# A minibinder against a four-helix bundle protein from candidate division NC10

A phenylalanine stands out on the target's helical surface, an oily ring at the edge of a mostly nonpolar strip bordered by arginines and glutamates. The target is a four-helix bundle protein, possibly a single domain of it, from an unclassified member of candidate division NC10.

Target sequence: MSIERFEDLKSWQEARKLVRMVFQLTGGDGFSRNRSLGWQLEEAAVSSMGNVAEAHGRYSFEDKRRLLDIALGSCREVQSHLYVALDQSFMTQQEFEAAYRQTDVVSQLLNGSINNLDRQIARRTPEKSGPRRKTR

The 89-residue binder meets this strip with its first and third helices.

Starting sequence: SFQDKLFEIMDEFMREFHEVAQAGGEDADEQLAEVLAKARAKVAAAVEEAAASSSSSSSSSSAEDLGERFFQAIVGFYQRRRERLLAQQ

Predicted starting complex, target first:
């Protein structure tokens, strides 16, 4: 199946799942005592999802890579905020582990996409290619 | 569900935001503001619909809270992305 829409991207689907988990967690009673932390967690999760979507629509491999790198950074922000929320007892250990695993899933997919883009950038030489290259 | 509708709004916002940001031009800031305003109106409408469907005042207040937090996350994304665009000038 071709990837014509960002909704068909696995990385986007998993980032969207992370955002849903985050909004469920931040709706819990604990976050009423620190709404600033809740908003930061929500914003970081949405940023990961939104930058994946935007990267899909870019034509430039370099632009795609830059946006995916930002999305990866947003996943790390989510991880950091999850630790803060855990330490304040705003979520159970089980809830923390589930959300943290989801950030890892998203991060692994983003790294794979970035590695693929790096390969495409490396193959795109300004010099005219002769016969088809034999190495991969 | 109400959460599903909010995520549909976010998906549409992301798509429209990207289209404007990629096209660029002198009107991009105004066009992005219009995209954000459209998302605000859609979230507000979804909240009103969810609140009207609820038989409980606590469910109505919960819908308003989720809608507000959801839109603030969209605003945060919008502001961060806009700041990055300006820094590249």
């Amino acid at each position: 199946m071709s990837i014509e829409r960002f909704e068909d991207l696995k990385s986007w689907q998993e980032a969207r799942k992370l955002v849903r988990m985050v909004f469920q967690l931040t709706g819990g009673d604990g976050f009423s005592r620190n709404r600033s932390l809740g908003w930061q967690l929500e914003e970081a999760a949405v940023s990961s999802m939104g930058n994946v979507a935007e990267a899909h629509g870019r034509y430039s491999f370099e632009d795609k890579r830059r946006l995916l790198d930002i999305a990866l950074g947003s996943c790390r922000e989510v991880q950091s905020h999850l630790y803060v929320a855990l330490d304040q007892s705003f979520m159970t250990q089980q809830e923390f582990e589930a959300a943290y695993r989801q950030t890892d899933v998203v991060s692994q997919l983003l790294n794979g996409s970035i590695n693929n883009l790096d390969r495409q950038i490396a193959r795109r030489t300004p010099e005219k290619s002769g016969p088809r290259r034999k190495t991969r | 569900s109400f959460q599903d509708k909010l995520f549909e709004i976010m998906d549409e916002f992301m798509r429209e935001f990207h289209e404007v940001a990629q096209a660029g031009g002198e009107d991009a800031d105004e066009q992005l503001a219009e995209v954000l305003a459209k998302a605000r109106a859609k979230v507000a409408a979804a909240v009103e619909e969810a609140a009207a469907s609820s038989s409980s005042s606590s469910s109505s207040s919960s819908a308003e809270d989720l809608g507000e937090r959801f839109f603030q996350a969209i605003v945060g994304f919008y502001q961060r992305r806009r700041e990055r665009l300006l820094a590249q000038q």

Every structure and outcome here reflects a computed view of the interface, not a laboratory measurement. Each round mutates the binder's running best, initially the starting design, and is compared with it.

## Helix 3 and the target's acidic edge

Round 1 puts lysine in place of Arg69 and alanine in place of Gln88, both on helix 3. Arg69 hydrogen-bonds to target Thr26 and forms a salt bridge with target Glu42; Gln88 grazes target Arg66. The predicted effect is that binding gets much weaker. Lys69 keeps the bridge and reaches the Thr26 backbone, but sits near target Arg35, where repulsion may contribute to the loss.

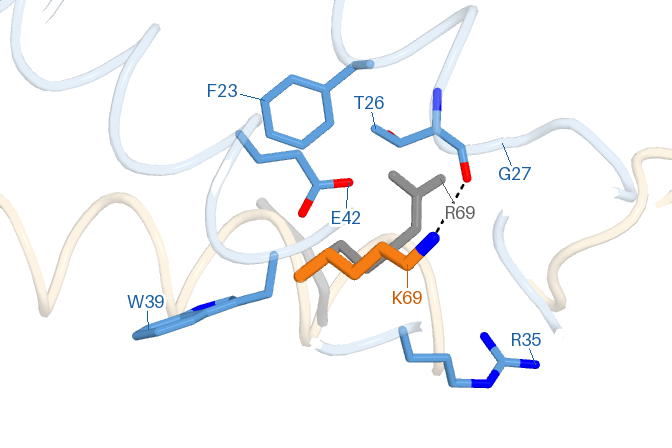
Lysine (orange) in place of binder Arg69 (gray), with target residues including Thr26, Arg35 and Glu42 in blue. Throughout, dashed lines are the polar contacts of just the one model drawn; the discussion ignores those that don't recur across predictions.

Round 2 tries isoleucine in place of Phe7, which lies on helix 1 against target Arg16, Val19 and Arg20, and alanine in place of Arg80, which bridges from helix 3 to target Glu43 and Glu77. Predicted binding is steady. Ile7 retains the arginine contacts, while Ala80 has no lasting partner. A new salt bridge from binder Arg84 to target Glu54 may compensate.

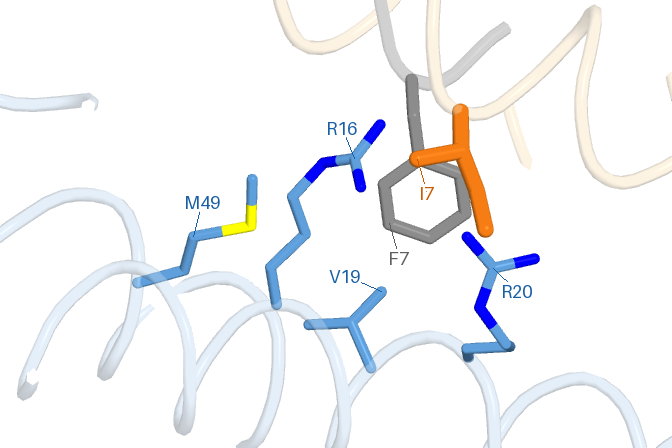
Isoleucine in place of binder Phe7, with target Arg16, Val19 and Arg20.

Round 3 places tryptophan at both Asp11 and Gln88, with serine in place of Arg69, the partner of target Glu42. Asp11, on helix 1, touches target Trp12 and pairs with target Arg16. The modelled interaction is essentially undisturbed. Trp11 covers target Arg16, Val19 and Met49, Trp88 meets target Arg66 and Leu67, and Ser69 hydrogen-bonds to target Trp39. The added packing may offset the missing arginine.

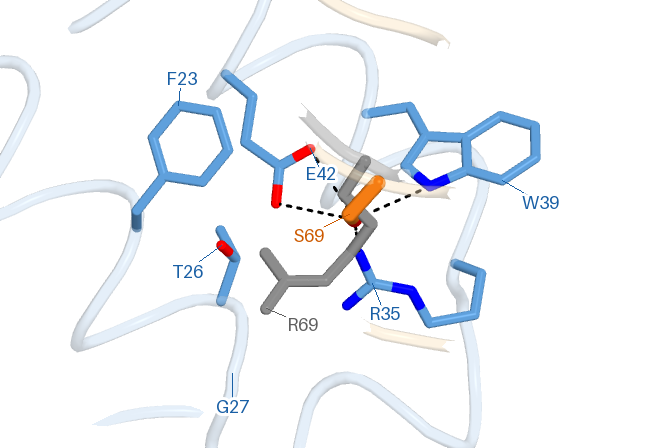
Serine in place of binder Arg69, with target Thr26, Trp39 and Glu42.

## The nonpolar strip and its borders

Round 4 sets lysine in place of Phe70, which rests on target Phe23, and proline in place of Arg81, which pairs with target Glu54. The binder is expected to bind about as before. Lys70 still touches Phe23 and adds polar bonds to target Thr26 and Glu42, while Pro81 loses contact. The pose shifts, so this tolerance may depend on a different fit.

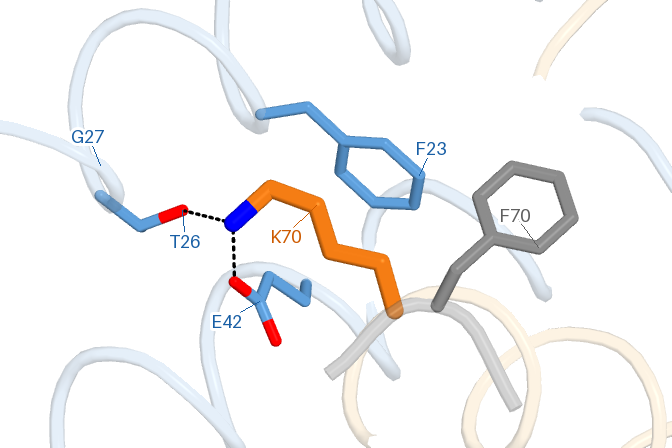
Lysine in place of binder Phe70, with target Phe23, Thr26 and Glu42.

Round 5 alters helix 1: lysine in place of Gln3, tyrosine in place of Met10 and glutamate in place of Asp11. On the target, Gln3 touches Arg20, Met10 touches Val46 and Met49, and Asp11 meets Trp12 and Arg16. The expected effect is far weaker binding. No reliable pose emerges, so contacts cannot explain it, though tyrosine might fit poorly where flexible methionine lay.

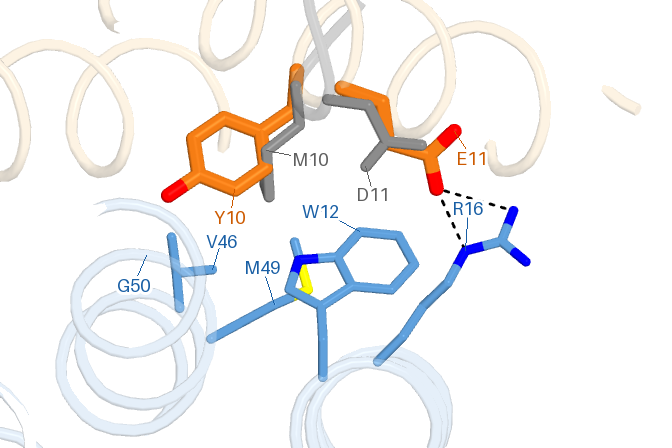
Glutamate in place of binder Asp11 and tyrosine in place of Met10, with target Trp12, Arg16, Val46 and Met49.

Round 6 uses arginine in place of Gln3, beside target Arg20, and phenylalanine in place of Asp11, the partner of target Arg16. Computed binding holds level. Arg3 hydrogen-bonds to the backbone of target Phe23, and Phe11 lies against target Arg16 and Met49. As with tryptophan, aromatic packing may substitute for the salt bridge.

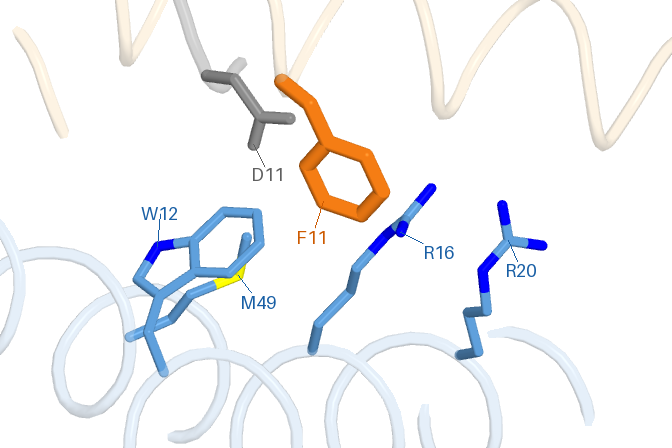
Phenylalanine in place of binder Asp11, with target Trp12, Arg16 and Met49.

Round 7 combines leucine in place of Phe7, glutamate in place of Gln22 and lysine in place of Arg69. On the target, Phe7 covers the Val19 patch, Gln22 skims Gly57 through Tyr59, and Arg69 holds Thr26 and Glu42. The predicted interaction is badly undermined. Leu7 touches only target Arg16, while Lys69 keeps the Glu42 bridge. Lysine is shared with round 1 and is the main suspect, although neither round isolates it.

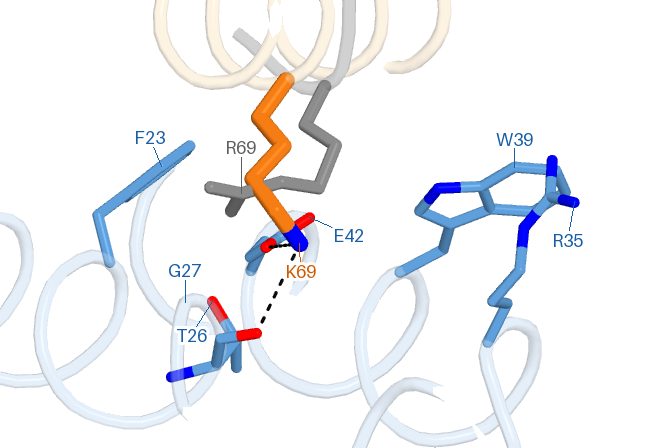
Lysine in place of binder Arg69, with target Phe23, Thr26 and Glu42.

## Target Trp39 and the Gly50 patch

Round 8 introduces only arginine in place of Gln72, a helix 3 residue with no lasting target contact. The binder is predicted to bind tighter, and this becomes the running best. Arg72 lies against target Trp39. Its flat, positive end is well suited to an aromatic ring, so a cation–π interaction is a plausible reason.

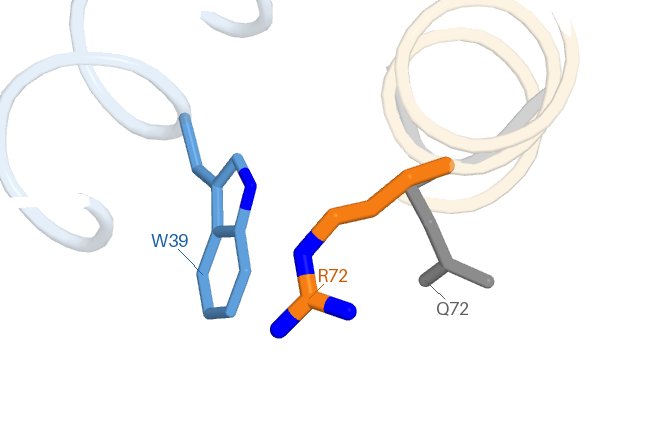
Arginine in place of binder Gln72, with target Trp39.

Round 9 puts leucine in place of Met14, which touches target Gly50 from helix 1, and histidine in place of Leu85, which has no steady partner. The computed effect is that binding gets stronger, and both mutations carry forward. Leu14 reaches target Phe6 and Met49 as well as Gly50; His85 stays out of contact. Branched leucine may better fill the space over the glycine, though the mutations are not tested separately.

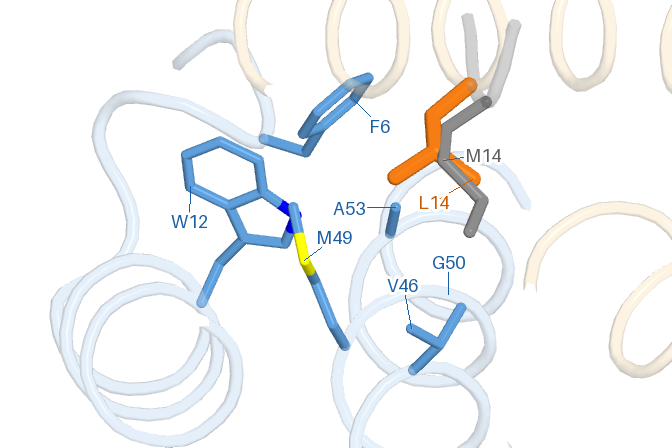
Leucine in place of binder Met14, with target Phe6, Met49 and Gly50.

## Along helix 1 and across to helix 3

Round 10 brings leucine in place of Phe7, phenylalanine in place of His18 and arginine in place of Val75. Phe7 spans target Arg16, Val19 and Arg20, His18 brushes target Ala53 and Glu54, and Val75 has no regular partner. Predicted binding is higher, and all three join the running best. Phe18 settles onto Ala53 and Glu54, Leu7 keeps the arginine contacts, and Arg75 remains unengaged. Binder Gln3 also gains a hydrogen bond to the Arg20 backbone. Fuller packing at position 18 may help, but the credit belongs to the set.

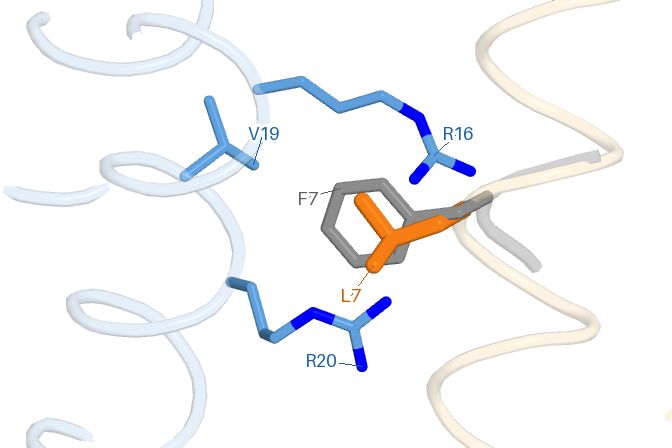
Leucine in place of binder Phe7, with target Arg16, Val19 and Arg20.

Round 11 tries proline in place of Arg15, lysine in place of Gly76 and glutamate in place of Gln88. Arg15 touches target Phe6 and pairs with target Glu7, Gly76 lacks a partner, and Gln88 skims target Arg66. The modelled interaction is undermined. Lys76 reaches target Glu43 and Glu88 pairs with Arg66, but the Glu7 bridge disappears and binder Leu14 leaves Phe6. Proline, lacking a backbone hydrogen-bond donor, may also distort helix 1.

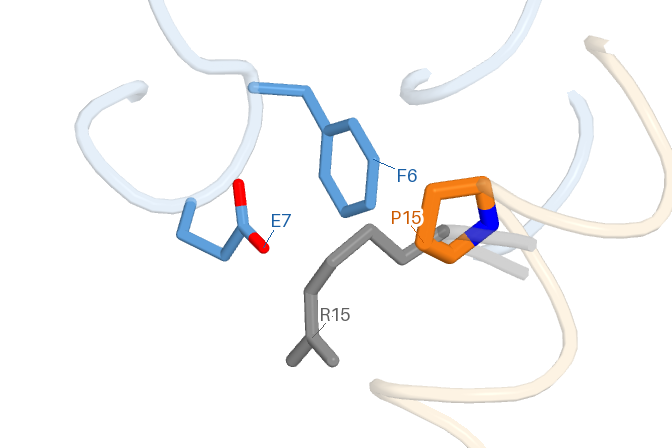
Proline in place of binder Arg15, with target Phe6 and Glu7.

Round 12 sets threonine in place of Gln3, glutamate in place of Leu7 and leucine in place of Ala73. On the target, Gln3 holds Arg20, Leu7 touches Arg16 and Arg20, and Ala73 sits against Val46. The binder is expected to bind far more loosely. With no dependable pose, the cause is uncertain: leucine could crowd Val46, or glutamate could be costly to bury.

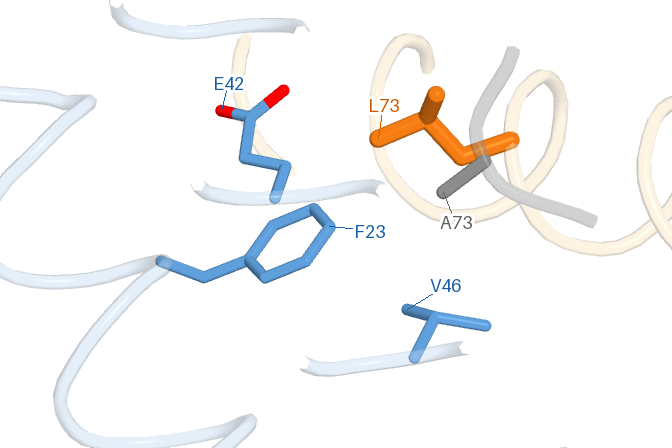
Leucine in place of binder Ala73, with target Phe23, Glu42 and Val46.

## The ends of helix 1

Round 13 tests glutamate in place of Gln3, which hydrogen-bonds to the backbone of target Arg20. The predicted effect is that binding gets neither stronger nor weaker. Glu3 forms a salt bridge with Arg20 and a hydrogen bond to target Gln24. At the rim, competition from water may leave such bonds little net value.

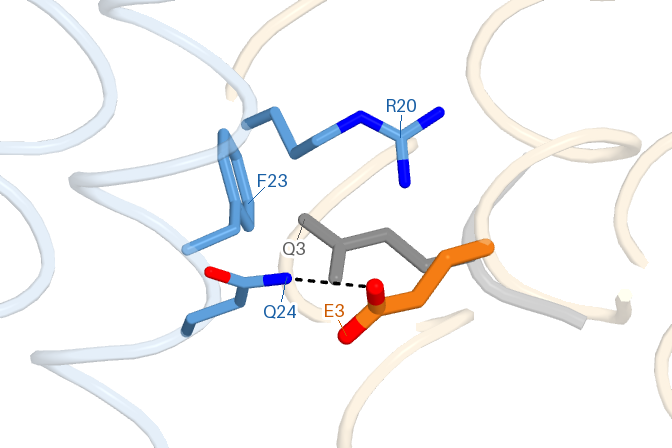
Glutamate in place of binder Gln3, with target Arg20, Phe23 and Gln24.

Round 14 uses tyrosine in place of Glu19, which has no stable contact, and isoleucine in place of Gln22, now resting on target Gly57. Computed binding is steady. Tyr19 finds no partner and Ile22 meets the same glycine, so the target probably sees little difference.

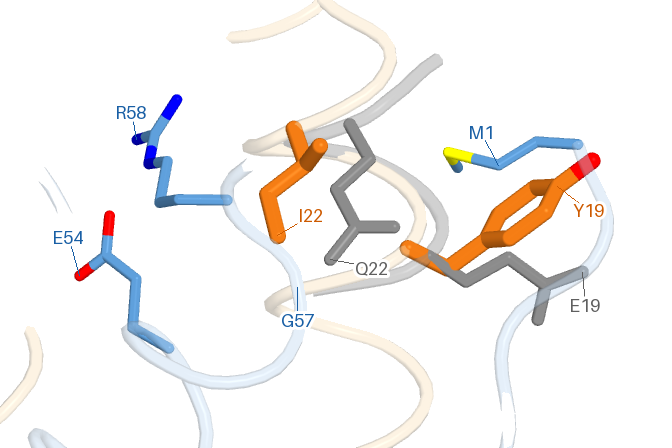
Isoleucine in place of binder Gln22 and tyrosine in place of Glu19, with target Glu54, Gly57 and Arg58.

Round 15 isolates isoleucine in place of Gln22, next to target Gly57. The predicted interaction is undisturbed. Ile22 touches target Arg58 as well, and binder Phe18 reaches target Gly50, but these additions seem too minor to matter.

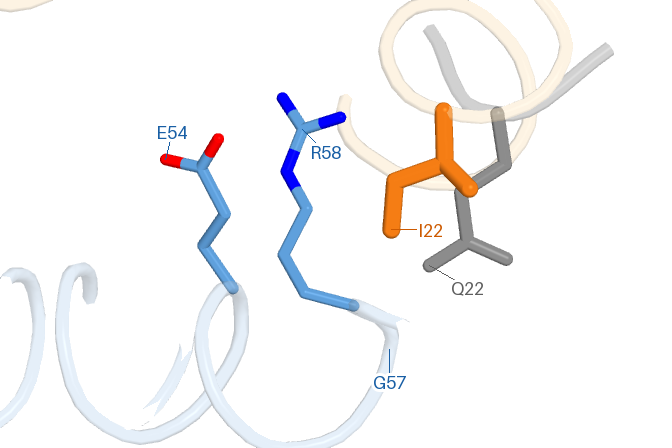
Isoleucine in place of binder Gln22, with target Gly57 and Arg58.

## Around target Glu42 and Phe6

Round 16 puts glutamine in place of Arg69, which bonds to target Thr26 and Glu42 and now also leans on target Trp39. The binder is predicted to bind much more loosely. Gln69 only grazes its surroundings. This lone mutation suggests that a shorter, neutral side chain cannot reproduce arginine's reach and charge pairing.

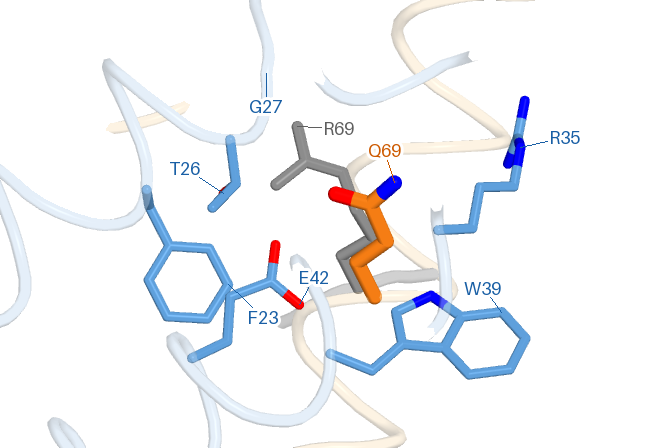
Glutamine in place of binder Arg69, with target Thr26, Trp39 and Glu42.

Round 17 combines arginine in place of Gln3, phenylalanine in place of Leu14 and tyrosine in place of Arg15. On the target, Gln3 holds Arg20, Leu14 covers Phe6, Met49 and Gly50, and Arg15 meets Phe6 and Glu7. The expected effect is little change in binding. Phe14 keeps leucine's partners, Tyr15 keeps Phe6 without the salt bridge, and Arg3 touches target Gln24 near the like-charged Arg20. Preserved packing may be enough here.

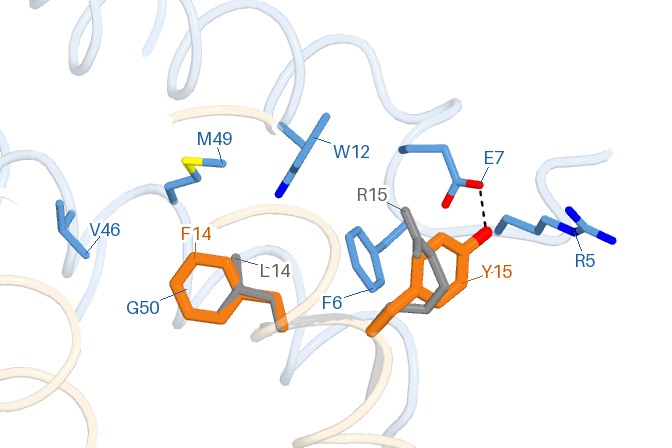
Phenylalanine in place of binder Leu14 and tyrosine in place of Arg15, with target Phe6, Glu7, Met49 and Gly50.

Round 18 brings phenylalanine in place of Gln3, the partner of target Arg20, and glutamate in place of both Arg69 and Arg72. These arginines lie against target Trp39 and pair with target Glu42 and Glu43, respectively. Predicted binding is far lower. Phe3 meets target Phe23 and Gln24. Glu69 pairs with target Arg35, which binder Asp65 releases, but lies close to Glu42, and Glu72 loses contact. Reversing charge opposite an acidic patch is the probable cause.

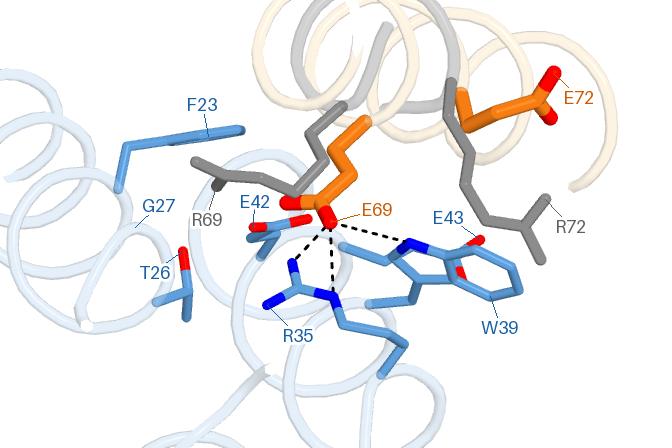
Glutamate in place of binder Arg69 and Arg72, with target Arg35, Trp39, Glu42 and Glu43.

## The whole interface

The overall best is the round 10 design, carrying Leu7, Leu14, Phe18, Arg72, Arg75 and His85. Its interface is modelled with confidence, and its predicted binding is far better than the starting design's.

Final sequence: SFQDKLLEIMDEFLREFFEVAQAGGEDADEQLAEVLAKARAKVAAAVEEAAASSSSSSSSSSAEDLGERFFRAIRGFYQRRRERHLAQQ

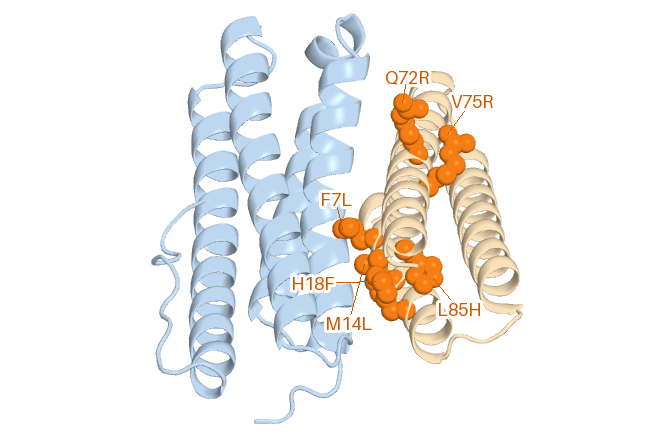
The final complex, with the target pale blue, the binder pale orange and side chains that differ from the start as orange spheres.

On helix 3, the predictions favor arginine at binder positions 69 and 72, facing target Trp39, Glu42 and Glu43; each is supported by a single-mutation round. Beside them, the best model has binder Leu66 and Phe70 on target Phe23, small Ala73 on target Val46, and Phe77 over target Gly50.

On helix 1, they favor a nonpolar stripe of binder Leu7, Met10, Leu14 and Phe18, with some freedom of shape at 7 and 14. Binder Asp4, Asp11 and Arg15 add flanking salt bridges, although aromatics at 11 and 15 are tolerated in combination. Positions 3, 19 and 22 accept changes without predicted gain.

The clearest thing to avoid is replacing Arg69, even with lysine: only serine, accompanied by added tryptophans, escapes a large predicted loss. Glutamate at 7 or 72, tyrosine at 10, proline at 15 and leucine at 73 also warrant caution, though each appears only alongside other mutations.